# Reading a nanobody interface on a helix-turn-helix regulator, one change at a time

The surface covered here belongs to a helix-turn-helix transcriptional regulator from Halomonas, a member of a broad family of DNA-binding proteins. The patch combines the faces of two helical segments with a loop that follows the first of them. It is mixed in character: greasy side chains and aromatic rings lie beside acidic groups, a basic group and exposed backbone. A binder therefore has to fill space and satisfy polar groups at once. Everything below, structures and outcomes alike, comes from computation; no laboratory measurement informs it.

The target sequence is: MSPRLLTEKQAAEYTGYRPTTFRQSRWTGQLGGHPAPKSIKIGRAVRYDRAELDAWIERITKLGASK

The binder is a nanobody of 126 residues, and its starting sequence is: EVQLQASGGGLVQAGGSLRLSCAASGRTSSIRFMAWFRQAPGKEREFVTAIILTYGRTSYTDSVKGRFTISRDNAKNTVYLEMNSLKPEDTAVYYCATMDPGGSPYDFSDSAYKYWGQGTQVTVSS

Here is the predicted structure of the unmutated complex.
């Protein structure tokens, strides 16, 4: 079972994006042509809630699914 | 470059099962996810399913959910599609595909995919 809060590298691996693409999404606000998933700052560390990543994937695949 | 080879197609009666394989060769370390597409006669090629190779997270088109299962064996650079409860509507040429490393695994359009295997025919008789 994966940790609930993922590092940026772990979030990239979880979603299937390159780590550099995922990191850039925090600056551009965009990932894969969609508004980027929300991150959480804990001190200087950036984390991603796995449930938020799952919700984000569900949202973008409803918009970009092979329909 | 990346080369993909799909296999395992055949003729099966409705309700039957088939297992497809997609073996990757070449620069396999650059592959982050693999997808299956299918093309029925007279129709556009459509997304079926994909798997994120590192984590195993999967995506499925609605019409195959609960019937098809995608899996991977990273040691063999191979992805499988187990198809159960097959219907005549599943009749198509099935293709495996992947993108360049910067591509989005959630762009399900065939135009987003660069590397394609040769298709394998699946025919489901009623």
């Amino acid at each position: 079972m994966s940790p609930r809060l993922l590092t940026e590298k772990q979030a990239a691996e979880y979603t299937g994006y390159r780590p550099t693409t995922f990191r850039q999404s925090r600056w551009t606000g965009q990932l894969g042509g969609h508004p980027a998933p929300k991150s959480i700052k804990i001190g200087r560390a950036v984390r991603y809630d796995r449930a938020e990543l799952d919700a984000w994937i569900e949202r973008i695949t409803k918009l970009g699914a092979s329909k | 470059e990346v080369q993909l080879q799909a296999s395992g197609g055949g003729l099966v009666q409705a309700g039957g099962s088939l297992r497809l394989s997609c073996a990757a060769s070449g620069r396999t370390s650059s592959i982050r996810f693999m997808a299956w597409f299918r093309q029925a006669p007279g129709k556009e090629r459509e997304f079926v399913t994909a798997i994120i190779l590192t984590y195993g997270r999967t995506s499925y088109t609605d019409s195959v959910k609960g019937r098809f299962t995608i899996s991977r064996d990273n040691a063999k650079n191979t992805v499988y599609l187990e198809m159960n409860s097959l219907k005549p509507e599943d009749t198509a040429v099935y293709y495996c595909a992947t993108m360049d490393p910067g591509g989005s695994p959630y762009d399900f359009s065939d135009s987003a995919y660069k590397y394609w295997g040769q298709g394998t025919q699946v025919t489901v008789s009623s």

Residues are numbered sequentially along each chain, not by an antibody scheme. In the starting model, the binder's CDR2 lies along the target's first helical segment. Ile52 packs against Thr15 and Gly16, Thr54 hydrogen-bonds to the backbone of Glu13, Tyr55 rests on Tyr14, and Arg57 pairs with Asp54 while packing on Tyr14 and Ile57. CDR3 supplies most of the rest: Pro101, Ser104, Pro105, Tyr106 and Phe108 spread from the target's Arg18 and Tyr17 across to Thr61. From CDR1, Arg32 packs on Arg18. Each variant below changes the current lead, which is the best-ranked design so far, and is compared with it.

## p.Arg32Lys

Arg32, in CDR1, packs on the target's Arg18 even though both carry positive charge. The change to lysine keeps the charge but replaces a broad, flat end group with a slimmer one.

The variant ranks far lower than the current lead, which stays as it was. The model no longer settles on a trustworthy placement, so no new contacts can be read. Since the charge is unchanged, the loss may reflect the different shape of the side chain.

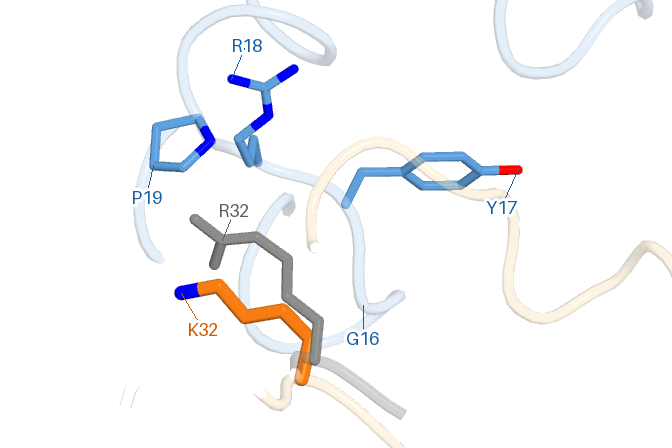
Close-up of p.Arg32Lys, with the old side chain in gray, the new one in orange and the target's Gly16, Tyr17, Arg18 and Pro19 in blue. Here and below, any dashes link polar atoms that lie close in one sampled model; the description keeps to bonds found in a majority of the models.

## p.Ser104Ala

Ser104 sits in CDR3, where it both hydrogen-bonds to and packs on the target's Tyr17. Alanine is similar in size but has no hydroxyl.

By the model, this variant is much less likely to bind, and the lead is retained. No dependable arrangement of the two proteins emerges. Alanine's side chain cannot hydrogen-bond, which probably leaves Tyr17 without its polar partner.

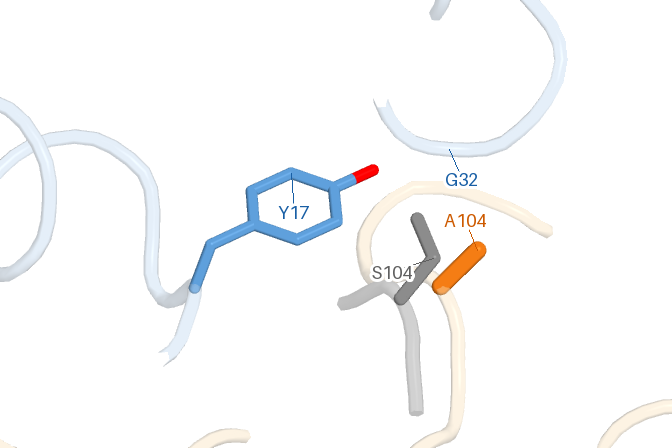
Close-up of p.Ser104Ala beside the target's Tyr17 and Gly32.

## p.Tyr106Leu

Tyr106 is the most connected CDR3 residue. It packs on the target's Thr15, Tyr17, Ile57, Ile60 and Thr61, and hydrogen-bonds to the backbone of Thr15. Leucine remains greasy but gives up both the aromatic ring and the hydroxyl.

The calculation strongly disfavors the change, so Tyr106 stays. The predicted complex loses its definition, and no replacement contacts can be assigned. Leucine's smaller, purely hydrophobic side chain likely cannot cover the same area or supply the polar contact.

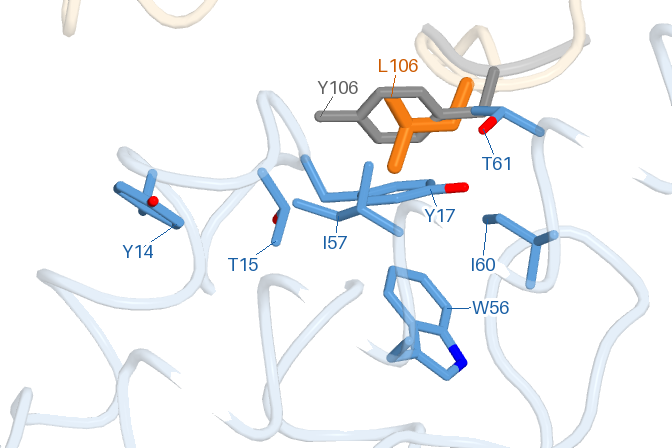
Close-up of p.Tyr106Leu, with the target's Tyr14, Thr15, Tyr17, Trp56, Ile57, Ile60 and Thr61.

## p.Tyr55Asp

Tyr55, in CDR2, packs on the target's Tyr14, ring residue against ring residue. Aspartate is short, negatively charged and not aromatic.

This change is expected to hurt binding badly, and it is not carried forward. The model finds no placement it can stand behind. A small acidic group is a poor substitute for a ring packed on Tyr14, and the nearby acidic Glu13 may make a negative charge less welcome still.

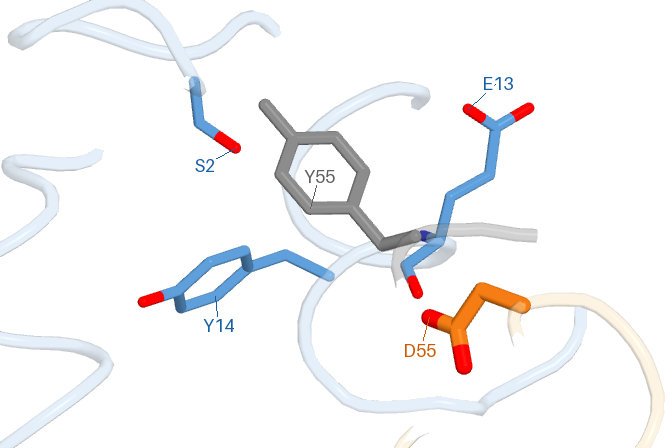
Close-up of p.Tyr55Asp near the target's Ser2, Glu13 and Tyr14.

## p.Pro105Ala

Pro105, in CDR3, packs on Gly16 and Tyr17 in the target's loop. Alanine trims the side chain and removes the ring that makes proline rigid.

The variant ranks lower, though the drop is less severe than those above, and Pro105 is kept. Ala105 makes only a faint contact with Thr15 in place of the packing on Gly16 and Tyr17. Its smaller size plausibly accounts for the lost contact.

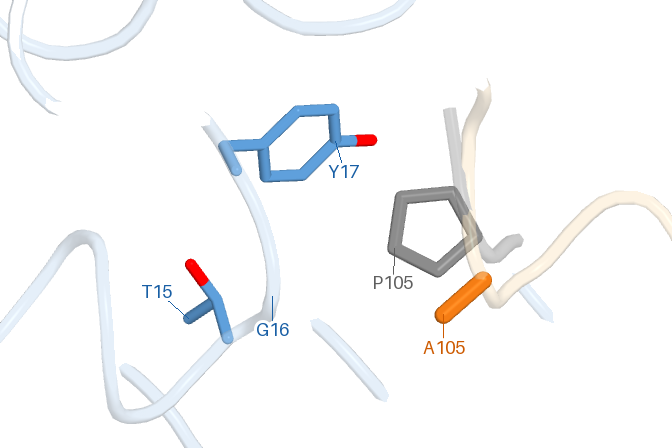
Close-up of p.Pro105Ala at the target's Thr15, Gly16 and Tyr17.

## p.Pro105Glu

The same proline, still packed on the target's Gly16 and Tyr17, is now exchanged for glutamate, which is longer, flexible and negatively charged.

Here the ranking falls a long way, and the lead is again unchanged. The interface cannot be modelled with confidence. Glutamate has the bulk that alanine lacks, so size alone does not rescue the position; a charged group is probably ill suited to a spot where proline makes nonpolar contact.

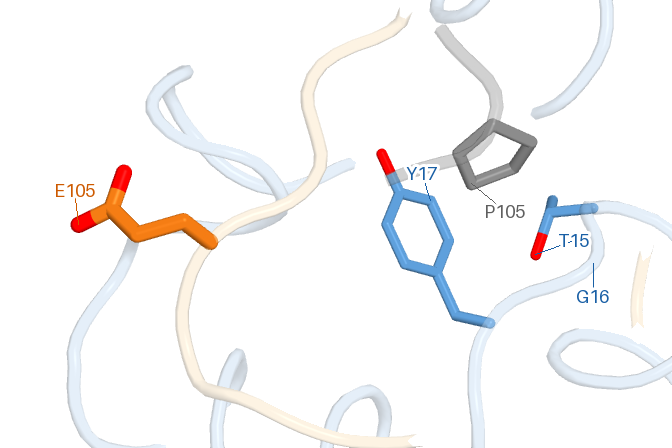
Close-up of p.Pro105Glu, laid onto the earlier design's pose, with the target's Thr15, Gly16 and Tyr17.

## p.Ser104Ile

At position 104, where serine hydrogen-bonds to and packs on the target's Tyr17, isoleucine brings a larger, branched and wholly nonpolar side chain.

The model rates this variant much less likely to bind, and Ser104 remains. Once more, the pose is too uncertain to interpret. Isoleucine adds bulk but, like alanine, has no polar group in its side chain, which fits the idea that this position needs a hydrogen-bonding partner for Tyr17.

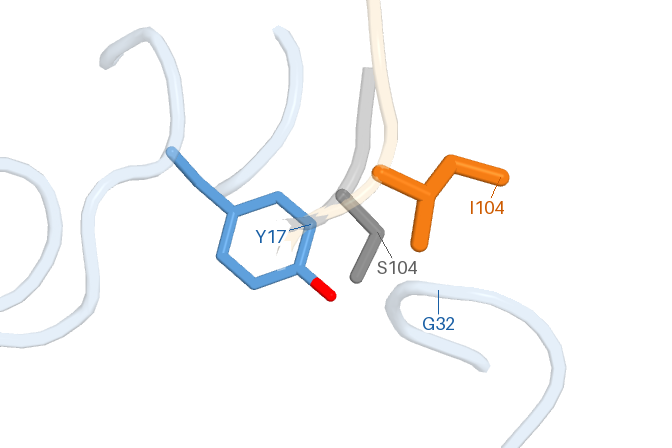
Close-up of p.Ser104Ile beside the target's Tyr17 and Gly32.

## p.Tyr106Asp

Tyr106, with its wide packing across both helical segments and its hydrogen bond to the backbone of Thr15, is next replaced by aspartate. The new side chain is small and charged.

Ranked against the current lead, the variant is far worse, and tyrosine stays. No reliable set of contacts survives. Aspartate can take part in hydrogen bonds, but it offers no greasy surface to Ile57 and Ile60, and a negative charge is likely to be costly beside them.

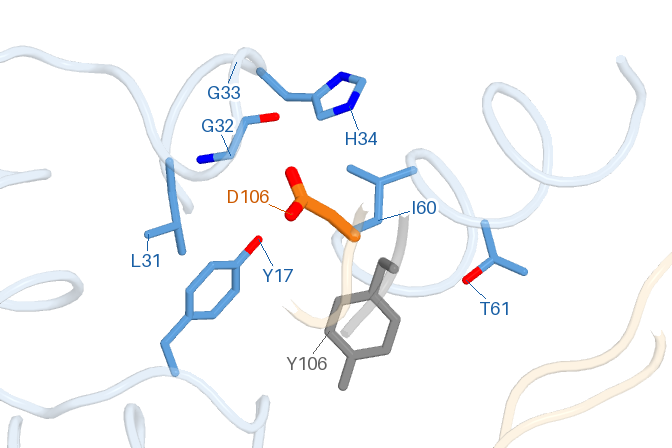
Close-up of p.Tyr106Asp, with the target's Tyr17, Leu31, Gly32, Gly33, His34, Ile60 and Thr61.

## p.Gly102Tyr

Gly102, in CDR3, comes only marginally close to the target's Arg18. Tyrosine gives this almost empty position a large aromatic side chain.

The change is disfavored by the calculation, and glycine is retained. Yet Tyr102 does pack on Arg18, while the binder's Arg32 gains a hydrogen bond to the backbone of Gly16 and packing on Tyr17. Against that, Arg57 loses its packing on Tyr14. The contact changes do not clearly explain the result; one possibility is that the loop depends on glycine's flexibility.

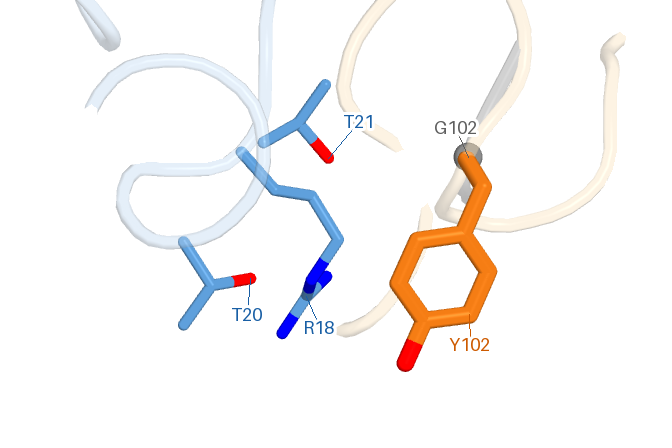
Close-up of p.Gly102Tyr near the target's Arg18, Thr20 and Thr21.

## p.Ser104Asn

Position 104 is tested again. Serine's hydrogen bond to the target's Tyr17, and its packing there, are the features at stake; asparagine is longer than serine but also polar.

This variant ranks higher and becomes the current lead, so Asn104 is carried forward. It keeps both interactions with Tyr17 and adds a hydrogen bond to the backbone of Gly32. The likely benefit is extra reach without loss of polarity, a combination that neither alanine nor isoleucine provides.

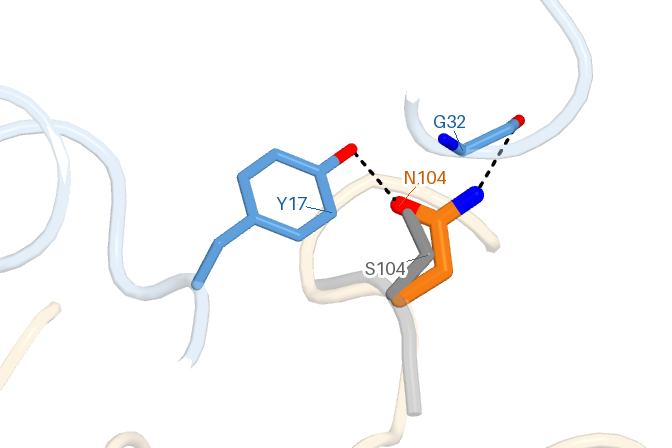
Close-up of p.Ser104Asn with the target's Tyr17 and Gly32.

## p.Ile52Thr

Ile52, in CDR2, packs on the target's Thr15 and Gly16. Threonine is also branched, but it is smaller and carries a hydroxyl.

The change is expected to help, and Thr52 joins Asn104 in the new lead. Thr52 still packs on Thr15 and Gly16, now also touches Tyr14, and hydrogen-bonds to that residue's backbone. Nearby, Tyr55 gains packing on Gln10, while Thr54 exchanges its hydrogen bond to the backbone of Glu13 for packing on Glu13. A polar side chain probably suits the exposed backbone here better than a purely greasy one.

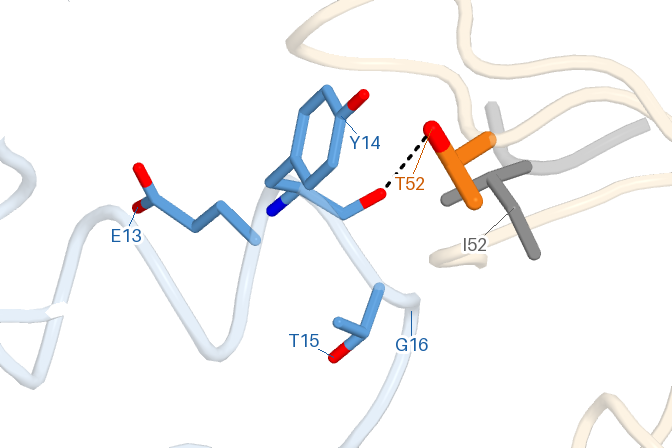
Close-up of p.Ile52Thr at the target's Glu13, Tyr14, Thr15 and Gly16.

## p.Tyr106Ser

With Thr52 and Asn104 in place, Tyr106 still has its broad packing and its hydrogen bond to the backbone of Thr15. Serine keeps a hydroxyl but discards the ring.

The variant drops far down the ranking, and the lead stands. Ser106 hydrogen-bonds to Tyr17, but the packing is gone and the whole binder shifts on the target. Phe47 now packs on Ala65, Arg57 hydrogen-bonds to the backbone of Asp54 and packs on it, and Asn104 no longer packs on Tyr17. A hydroxyl alone apparently cannot replace the surface of the ring.

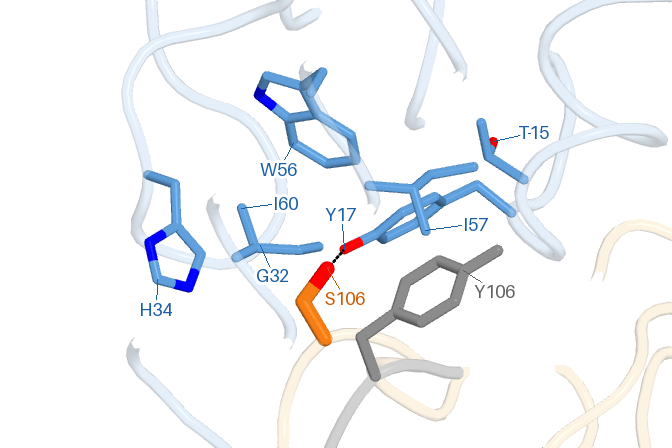
Close-up of p.Tyr106Ser, with the target's Thr15, Tyr17, Gly32, His34, Trp56, Ile57 and Ile60.

## p.Gly102Ile

Gly102 returns, still only grazing the target's Arg18. This time the replacement is isoleucine, a branched, nonpolar residue.

It ranks lower than the current lead, and Gly102 is kept. Ile102 makes no more than slight contact with Arg18 and Thr21. As with tyrosine, a side chain at this position brings no predicted benefit, which is consistent with a need for glycine's flexibility but does not prove it.

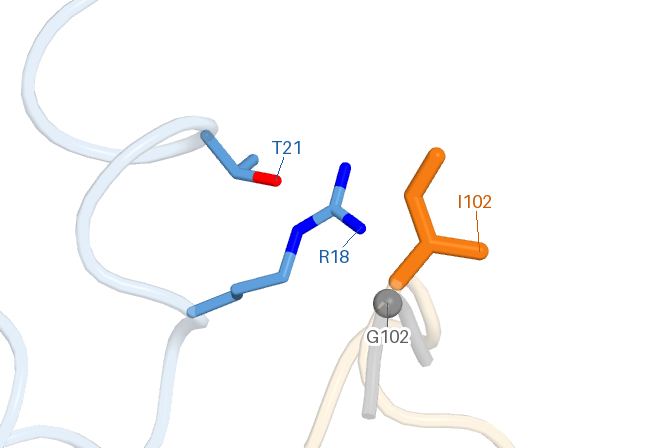
Close-up of p.Gly102Ile near the target's Arg18 and Thr21.

## p.Thr54Lys

In the current lead, Thr54 of CDR2 packs on the target's Glu13. Lysine is longer and positively charged, and so faces an acidic neighbor.

By the model, the variant is more likely to bind, and Lys54 is carried forward with Thr52 and Asn104. The listed contact is the same in kind, packing on Glu13. Opposite charges may add attraction, although the model does not register a salt bridge.

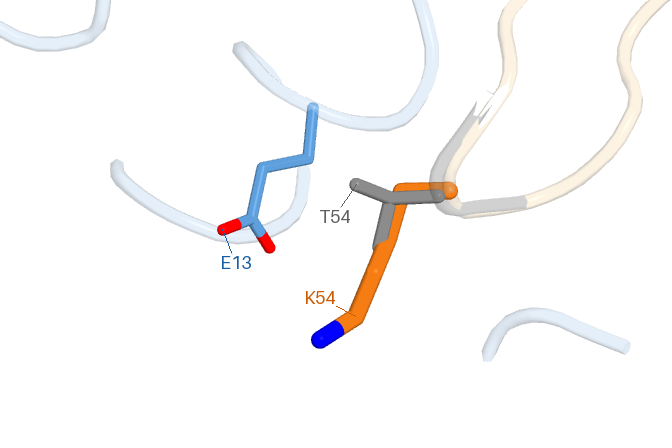
Close-up of p.Thr54Lys beside the target's Glu13.

## p.Gly56Ala

Gly56 lies in CDR2 between two contact residues, Tyr55 and Arg57, but has no lasting contact of its own with the target. Alanine adds a single methyl group.

The two designs rank about level, so the change is not adopted. Ala56 makes no steady contact either, in keeping with a position that has little direct role in the interface.

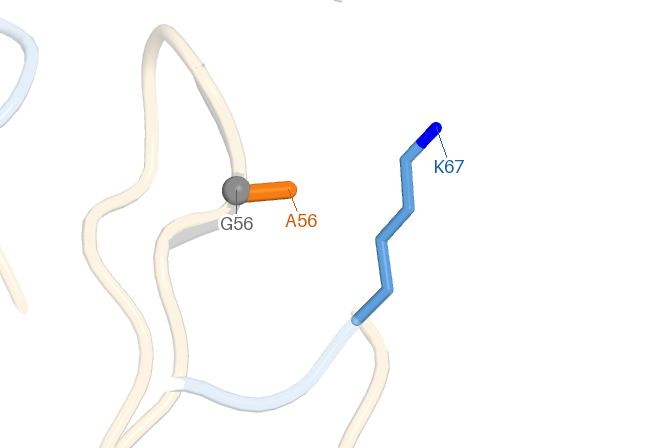
Close-up of p.Gly56Ala, with the target's Lys67.

## p.Phe33Leu

Phe33, in CDR1, only skims the target's Gly16. Leucine is still hydrophobic but lacks the aromatic ring.

This change is expected to hurt, and Phe33 stays. Leu33 makes the same light contact with Gly16, so the contacts offer no explanation for the lower ranking.

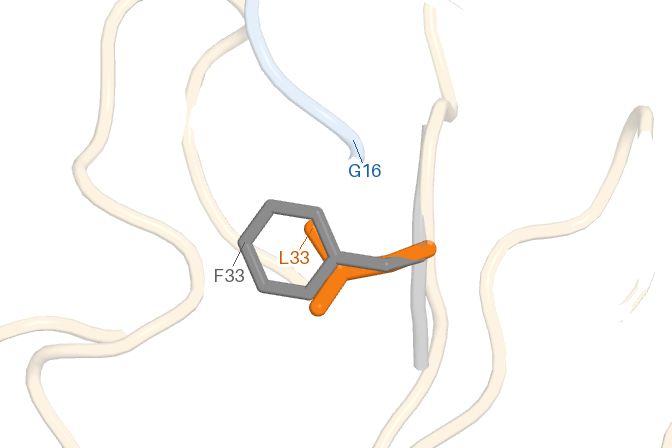
Close-up of p.Phe33Leu near the target's Gly16.

## p.Tyr106Phe

The last change at Tyr106 is the most conservative: phenylalanine keeps the ring that packs across the target and removes only the hydroxyl, which tyrosine has available for its hydrogen bond to the backbone of Thr15.

The variant ranks lower, though not as drastically as the leucine, aspartate and serine versions, and tyrosine is kept. Phe106 retains all the packing and adds Trp56, but the hydrogen bond is lost. Around it, Arg57 gives up its salt bridge with Asp54 for packing on Thr15 and hydrogen bonds to the backbone of Tyr14 and Thr15, and Thr52 no longer packs on either residue. The missing hydroxyl is a likely contributor to the decline.

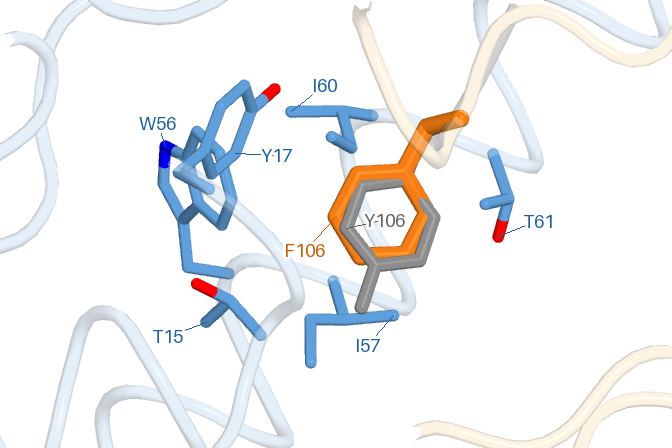
Close-up of p.Tyr106Phe, with the target's Thr15, Tyr17, Trp56, Ile57, Ile60 and Thr61.

## The final design

The overall best design is p.Ile52Thr + p.Thr54Lys + p.Ser104Asn, and it ranks far higher than the starting nanobody.

Its full sequence is: EVQLQASGGGLVQAGGSLRLSCAASGRTSSIRFMAWFRQAPGKEREFVTAITLKYGRTSYTDSVKGRFTISRDNAKNTVYLEMNSLKPEDTAVYYCATMDPGGNPYDFSDSAYKYWGQGTQVTVSS

The model is confident in this interface. Thr52, Lys54 and Asn104 hold the contacts described above, and Arg57 keeps its salt bridge with Asp54. Tyr55 now packs on Met1, Ser2, Pro3, Gln10, Glu13 and Tyr14, while Phe108 reaches Leu63 as well as Thr61. Thr58 hydrogen-bonds to the backbone of Ser66, and the framework residue Tyr60 packs on that same serine. These wider gains appear in the combined design and cannot be assigned to any one change.

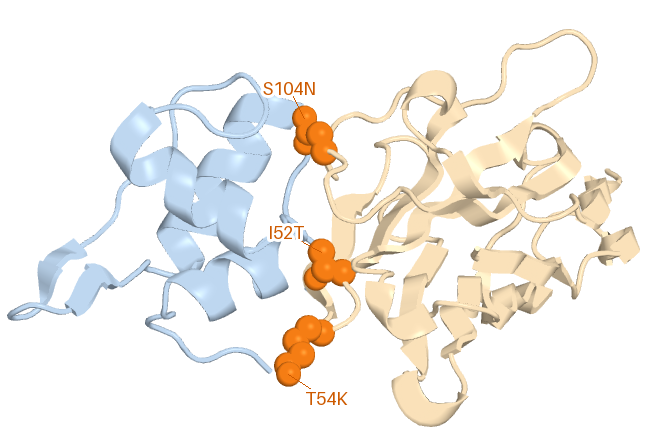
The whole final complex, with the target in pale blue, the binder in pale orange and the side chains that differ from the start shown as orange spheres.

## What this target wants from a binder

The predictions favor a binder that anchors itself with tyrosine at position 106. Its ring covers the target's Thr15, Tyr17, Ile57, Ile60 and Thr61, and its hydroxyl adds a polar contact. Phenylalanine, which keeps the ring, costs less than leucine, aspartate or serine, so the ring seems to matter most and the hydroxyl to refine it.

Position 104 favors a polar side chain that can engage Tyr17, and asparagine's additional reach to Gly32 is preferred over serine. Nonpolar replacements fare badly there, whether small or bulky. Position 105 favors proline against Gly16 and Tyr17, with a negative charge predicted to be worse than a simple loss of size.

Along the first helical segment, the predictions favor threonine at 52, where it can meet the backbone of Tyr14, and lysine at 54, facing Glu13. Tyrosine at 55 is preferred to aspartate. Arginine at 32 is preferred to lysine, so positive charge alone is not enough beside Arg18. Arg57 was never varied, but its salt bridge with Asp54 is present in the final design and is worth preserving.

What to avoid follows from the same comparisons: acidic groups at 55, 105 and 106, nonpolar side chains at 104, and tyrosine or isoleucine in place of Gly102. The last case carries a general lesson, because the tyrosine there gained contacts and still ranked lower. Phe33 is also best left alone, although its contacts do not show why, while position 56 appears indifferent to a small change.